# A minibinder for an Actinoplanes anti-sigma factor antagonist

The target is an anti-sigma factor antagonist from Actinoplanes, or possibly one domain of it.

Target sequence: MRITTRHDDDATRLVLAGDLDMATTAVLDDSVTAVLTTTRPRRLVIDAEGLAFCDSSGIHALMRARDRAQRQGTSFVVANPVGIARRTLEITGLLDVLTTATPPAES

Starting binder sequence: DDEDEDEWFLIFLEEMKEKIERELRELEEEEEAKGEGDEDEEEEEEREEEIELLKRLLRSFDEHMRQFRRQMRRNQ

Predicted structure:
Amino acid sequence: MRITTRHDDDATRLVLAGDLDMATTAVLDDSVTAVLTTTRPRRLVIDAEGLAFCDSSGIHALMRARDRAQRQGTSFVVANPVGIARRTLEITGLLDVLTTATPPAES
Amino acid sequence: DDEDEDEWFLIFLEEMKEKIERELRELEEEEEAKGEGDEDEEEEEEREEEIELLKRLLRSFDEHMRQFRRQMRRNQ
């Protein structure tokens, strides 16, 4: 799993490449922690176009990231899920939840 | 508290696993019924691929739940 971080004025985009599973979720957790504690953007976008596989551990990591961003008032969305990863989110009922941007807090 | 949220997530994982098991069972029933021979080859391949995906996902969920329960005991 590799994550490329891209910063815009009010958004940070984490571009995922590879598998998100039990062996790699720490990479995502650490990147999200760094973004939420250091950059503090209005929006956090997880770009899943390069996400090849996502299992139950990967789902858990995405939900943790969403909850942490929401608690801080940062808008969260997963963008561009495709292929097997998209189907996994569909079957588990999480595709709509994760791909619908949460509203940012105004303060 | 955080412990209550952890228990809620285990229940949530179990719920997702049950959805996957139901989907897998439906696909396997369709495969058994295909003895009629009306189905085209593209649909058969698609179903077989989805069955394999669901089986891999089920194994992943079982391992995840086992790991999560083990971690909860260590934190006691």

All structures and binding changes here are computational predictions, not experimental observations.

## Edges of the interface

Is D1S+I20L tolerated without loss of affinity? Yes, and predicted affinity even improves, so this variant becomes the current lead. The binder's I20 lies against the target's T92, whereas L20 meets the more hydrophobic I91. Binder position 1 has no lasting contact either way. Leucine may fit better, but neither substitution is tried alone.

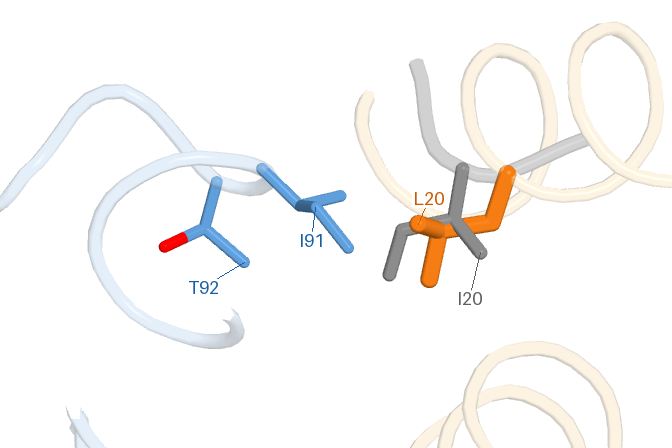
Binder substitution I20L beside the target's I91 and T92, with the old side chain gray, the new one orange and target residues blue. Throughout, dashed lines are the polar contacts of just the one model drawn; some don't hold up in repeat predictions, and the text doesn't count them.

True or false: would E5H cost the binder some of its binding? False; predicted binding is retained, and the current lead stays. The binder's E5, early in the first helix, sits near the target's D67, another negative charge. Histidine removes that pairing but only grazes the target's R71, perhaps too little to matter.

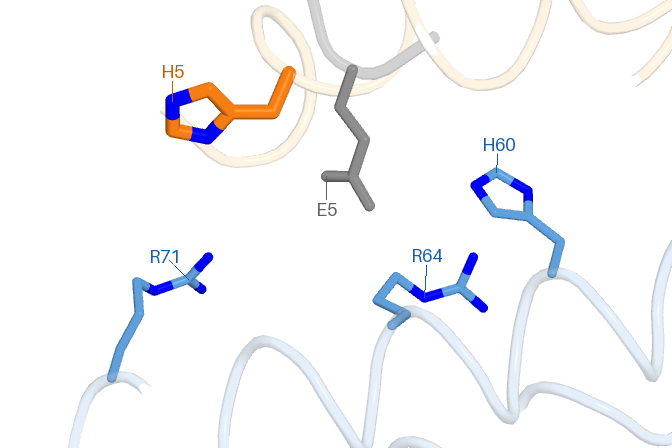
Binder substitution E5H with the target's H60, R64 and R71.

Does E50D impair binding? No; modelled binding is left intact, and the substitution is not kept. On the binder's second helix, the shorter aspartate makes the same salt bridge to the target's R87 as glutamate does.

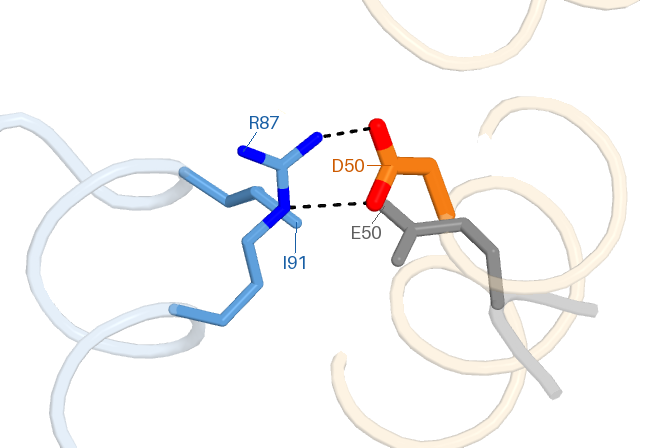
Binder substitution E50D with the target's R87 and I91.

## The two helices along the target's surface

Does the F9T+E63Y variant bind more tightly than the current lead? No; predicted binding is far weaker, and both substitutions are dropped. In the current lead, the binder's F9 rests on the target's I59 and H60, and its E63 on the target's M22. The variant cannot be placed reliably on the target. Small, polar threonine may leave I59 uncovered, though the bulky tyrosine could also be responsible.

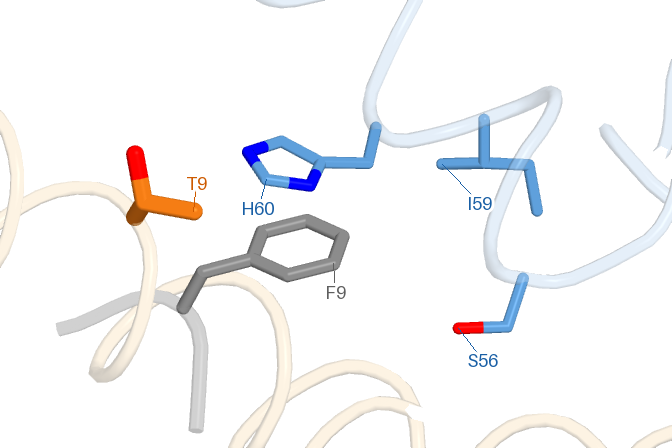
Binder substitution F9T with the target's S56, I59 and H60.

Suppose E50D+Q67V were present. Would the binder become a poorer one? No, it is predicted to be about as good as before, so the current lead stands. The binder's D50 keeps the salt bridge to the target's R87 and also touches I91. The shorter V67 gives up the contact that the binder's Q67 makes with the target's M22, suggesting that this contact is dispensable.

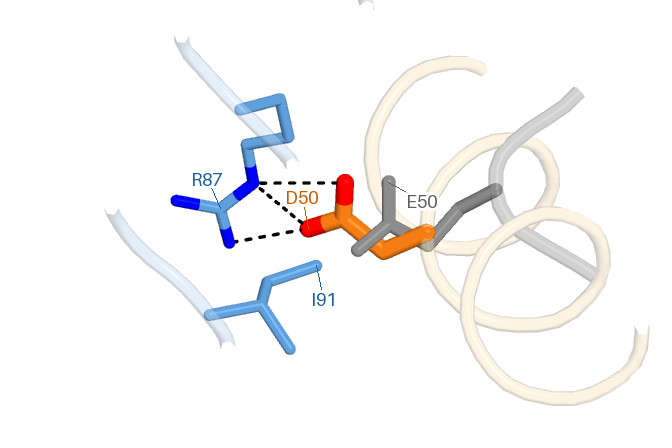
Binder substitution E50D beside the target's R87 and I91.

Is H64L tolerated without loss of affinity? No, predicted affinity is lost, and histidine stays. The binder's H64, on the second helix, hydrogen-bonds to the target's S56 and nestles against S56 and H60. Leucine's side chain cannot hydrogen-bond, which may explain the loss, but the variant's placement is too uncertain to show its contacts.

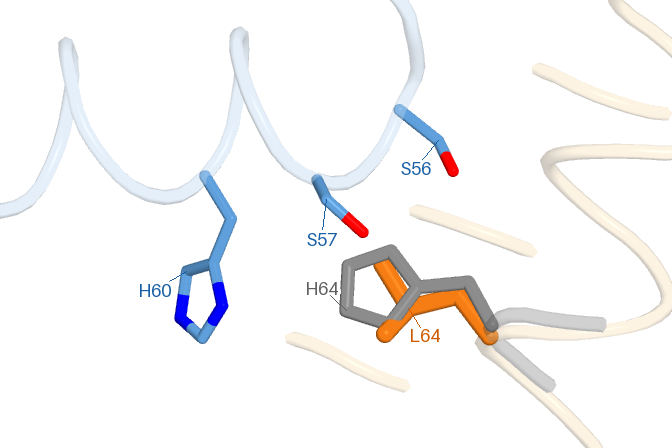
Binder substitution H64L with the target's S56, S57 and H60.

True or false: would F9Q+L53I cost the binder some of its binding? True, predicted binding falls, and the pair is discarded. The binder's F9 normally covers the target's I59 and H60, while its L53 lies against the target's I84 and R87. No dependable arrangement emerges for the variant. A polar replacement for F9 again accompanies a loss, but isoleucine's different branching could contribute too.

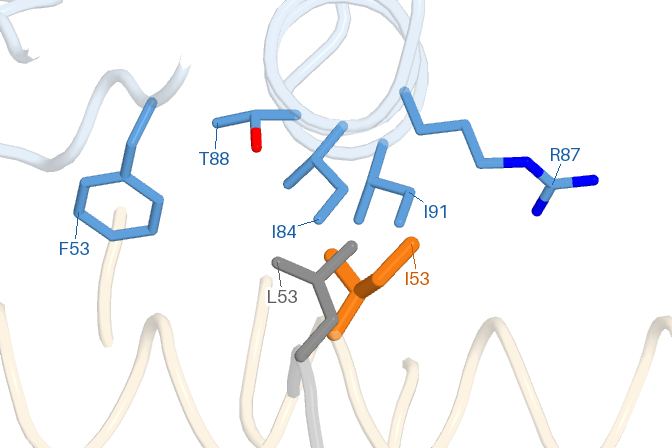
Binder substitution L53I with the target's F53, I84, R87, T88 and I91.

Does D62S impair binding? No, it improves predicted binding and joins the current lead. Neither aspartate nor serine at this position on the binder's second helix makes a stable contact with the target, and the binder's L20 even loses touch with the target's I91. The contacts do not explain the gain.

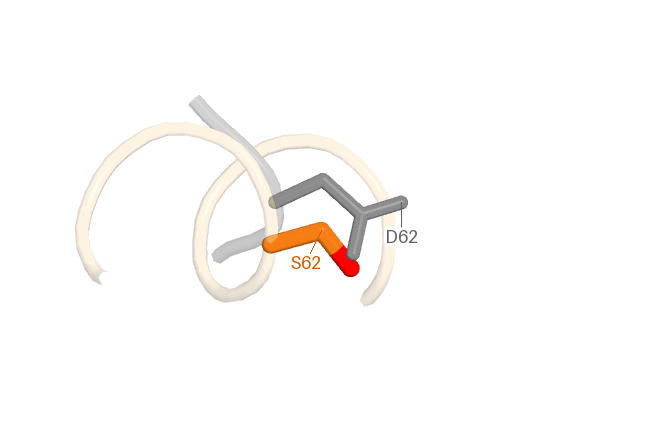
Binder substitution D62S, with no target residue near enough to draw.

## Around the target's T92 and H60

Does the M16Q variant bind more tightly than the current lead? No; computed binding is weaker, so methionine remains. Both side chains reach from the binder's first helix to the target's T92. Since the contact survives, chemistry may be the difference: glutamine brings a polar amide to a spot flanked by the target's hydrophobic I91 and L94.

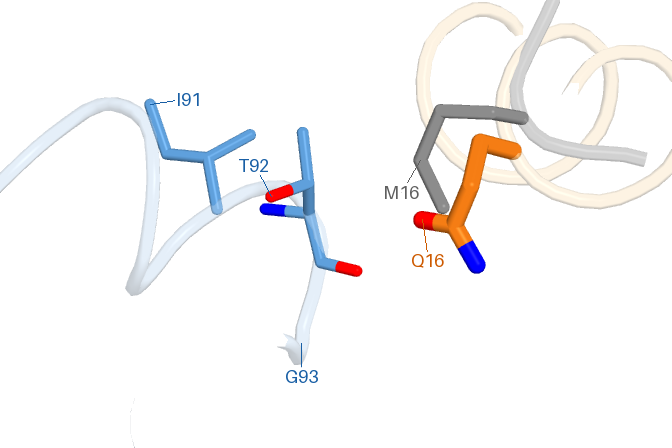
Binder substitution M16Q with the target's I91, T92 and G93.

Suppose F61Y were present. Would the binder become a poorer one? Yes, a far poorer one by prediction, and the substitution is rejected. The binder's F61 extends from the second helix to the target's S56 and T92, while the tyrosine variant has no trustworthy placement. Tyrosine adds only a hydroxyl, so the site may lack either room or a hydrogen-bond partner for it.

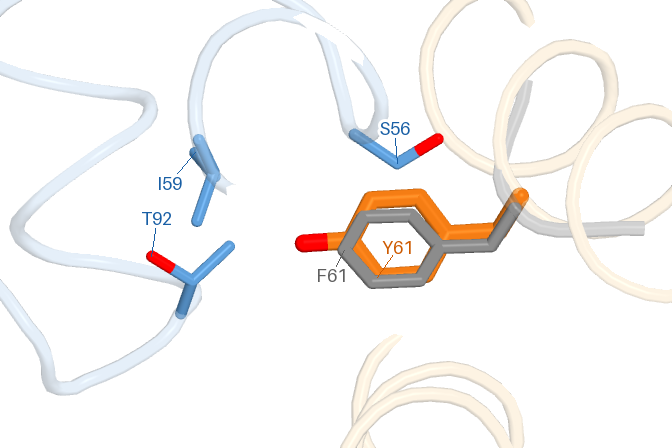
Binder substitution F61Y with the target's S56, I59 and T92.

Is E5H+F61M tolerated without loss of affinity? Yes, and predicted affinity even rises, making this the current lead. Where the binder's E5 faced the like charge of the target's D67, H5 now lies against M63, R64 and D67 and hydrogen-bonds to the R64 backbone. The binder's M61 keeps contact with the target's S56 but not T92.

Nearby, the binder's D6 gains a hydrogen bond to the target's H60 and a salt bridge to R64, and the binder's F9 reaches the target's M63. The binder's K19 loses a hydrogen bond to the target's I91 backbone. E5H alone was neutral in an earlier design, so flexible methionine may let the first helix settle differently, but F61M is never tried separately.

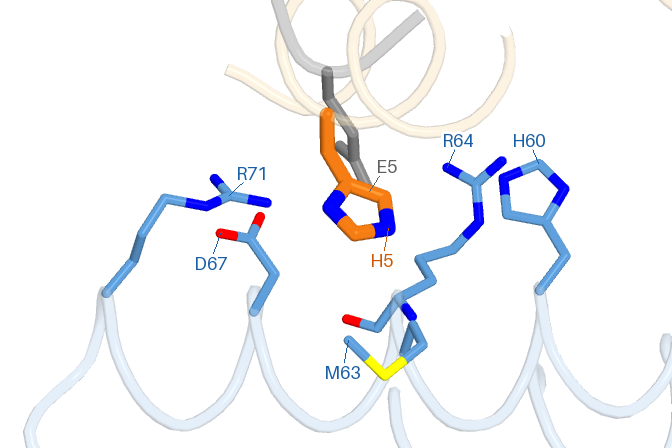
Binder substitution E5H with the target's H60, M63, R64, D67 and R71.

True or false: would H64I cost the binder some of its binding? True, and the predicted loss is large, so H64 is retained. Isoleucine touches the target's S56, S57 and H60 but lacks histidine's hydrogen bonds to S56 and H60. The binder's M61 gains a backbone hydrogen bond to the target's S56, while the contacts of binder F9 with target M63 and binder E50 with target R87 disappear. Together with H64L, this suggests that hydrophobic bulk cannot replace hydrogen bonding here.

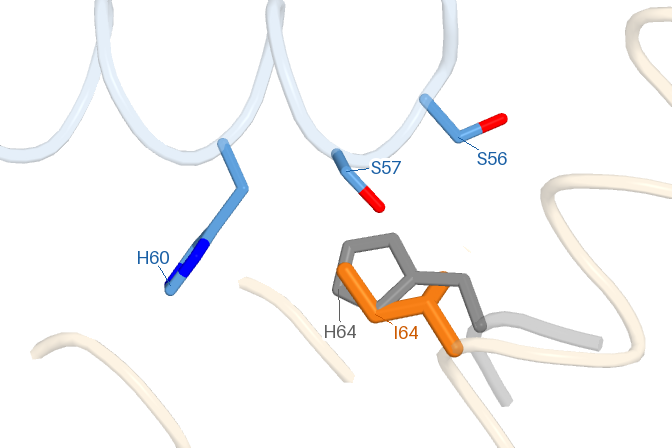
Binder substitution H64I with the target's S56, S57 and H60.

Does F12W impair binding? No, it improves modelled binding and is carried forward. On the binder's first helix, F12 contacts only the target's L94, whereas W12 spans I59, T92 and L94. The larger ring probably covers this mostly hydrophobic patch more fully, and the gain comes even though the binder's D6 loses its salt bridge to the target's R64.

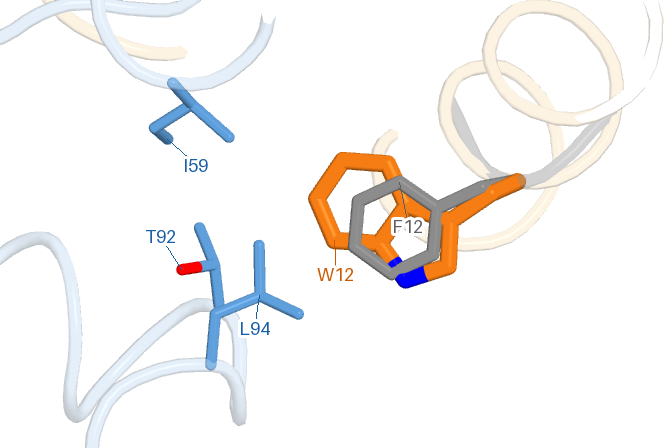
Binder substitution F12W with the target's I59, T92 and L94.

## The ends of the first helix and the target's I91

Does the E29R variant bind more tightly than the current lead? No, predicted binding is essentially unchanged, and E29 stays. Neither side chain engages the target from this far along the binder's first helix, which probably explains why reversing the charge matters so little.

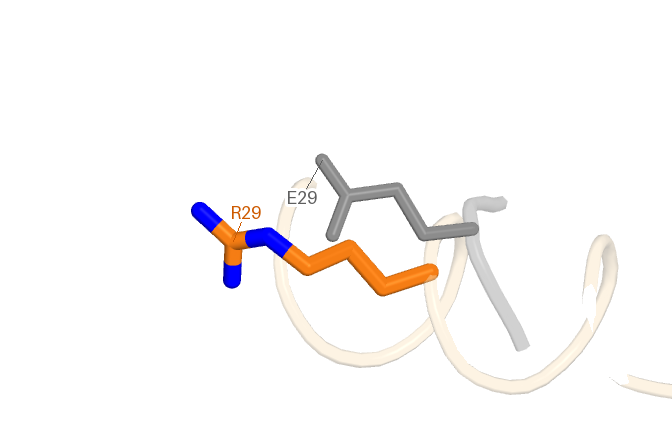
Binder substitution E29R, with no target residue close enough to show.

Suppose D2E+H5F were present. Would the binder become a poorer one? No, it is expected to bind about as well, and the pair is not adopted. The binder's D2 sits near the target's D67 and forms a salt bridge with R71, whereas E2 pairs with R68. The binder's F5 covers the target's M63, R64 and D67, just as H5 does. Even new bonds from binder S1 to target R71 and binder D6 to target R64 bring no net gain.

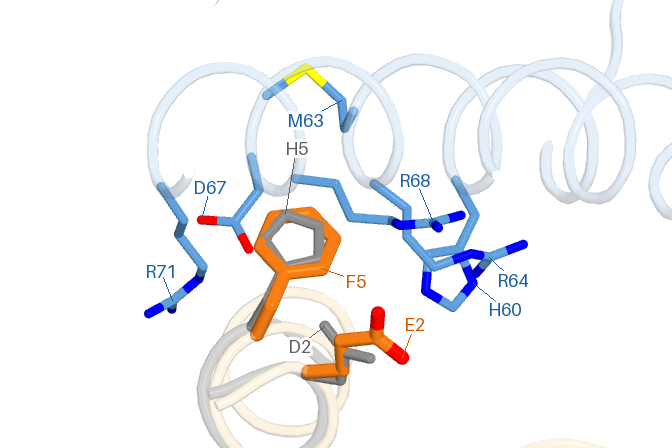
Binder substitutions H5F and D2E with the target's H60, M63, R64, D67, R68 and R71.

Is L20F tolerated without loss of affinity? No, predicted affinity drops, so leucine stays. The binder's L20 touches the target's I91, and F20 reaches both I91 and T92. The binder's K19 regains its hydrogen bond to the target's I91 backbone, and the binder's S60 trades one to the target's S56 backbone for bonds to D55 and S56. These added contacts do not explain the loss; the ring may simply be too bulky.

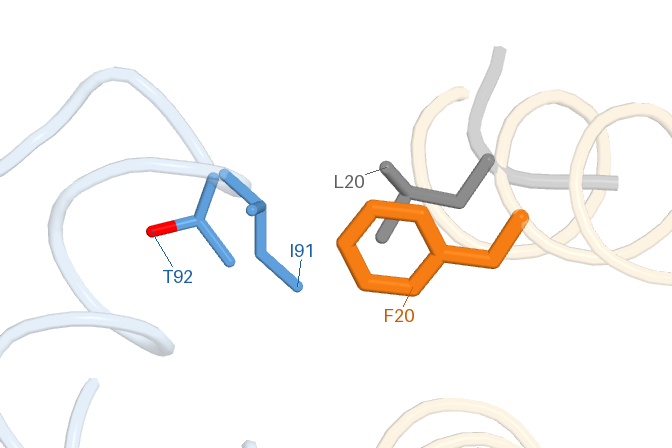
Binder substitution L20F with the target's I91 and T92.

True or false: would E50M cost the binder some of its binding? False; computed binding is retained, and the current lead is unchanged. The binder's E50 now only brushes the target's R87 and I91, while methionine rests on I91. An acid therefore seems unnecessary here.

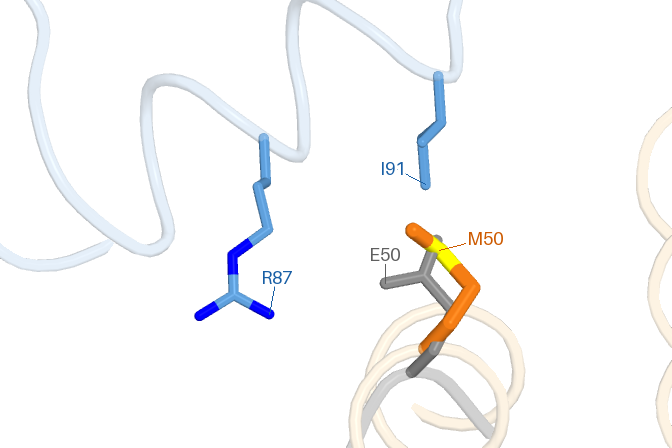
Binder substitution E50M with the target's R87 and I91.

Does E50Y+L54P impair binding? Yes, predicted binding is impaired, and neither is kept. The binder's E50 and L54 make only glancing contact with the target. In the variant, Y50 lies on the target's R87, P54 on I91, and the binder's L53 reaches the target's I84. Proline lacks a backbone NH and may disturb the second helix, although tyrosine's share of the loss is unknown.

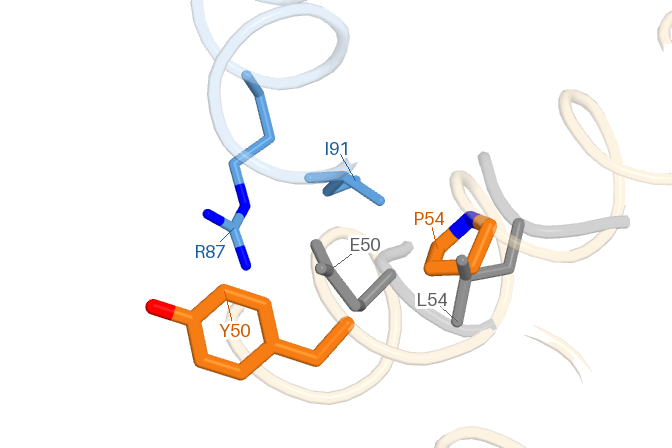
Binder substitutions E50Y and L54P with the target's R87 and I91.

## The whole interface

The best design carries D1S+E5H+F12W+I20L+F61M+D62S. It has a confidently modelled interface and is predicted to bind far better than the starting binder.

Final binder sequence: SDEDHDEWFLIWLEEMKEKLERELRELEEEEEAKGEGDEDEEEEEEREEEIELLKRLLRSMSEHMRQFRRQMRRNQ

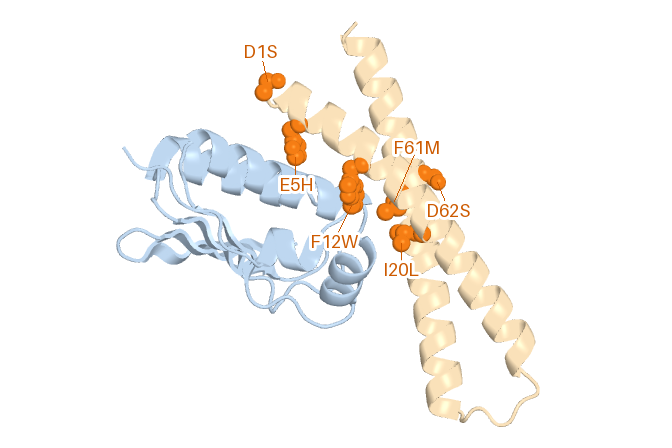
The final complex, with the target pale blue, the binder pale orange and side chains that differ from the start as orange spheres.

The predictions favor hydrophobic cover for the target's I59, I91, T92 and L94. On the binder, that means tryptophan at 12, methionine rather than glutamine at 16, and leucine rather than phenylalanine at 20. Phenylalanine at 9 looks worth keeping, though its replacements come only in pairs.

Opposite the target's S56 and H60, they favor a hydrogen-bonding histidine at binder position 64. Nonpolar methionine or phenylalanine suits binder position 61, with methionine favored alongside H5, whose ring lies on the target's M63, R64 and D67. Serine is preferred to aspartate at binder position 62, for reasons unknown.

Binder positions 29, 50 and 67 appear more forgiving. The predictions argue against leucine or isoleucine at 64, tyrosine at 61 and, less certainly, polar residues at 9 or proline at 54.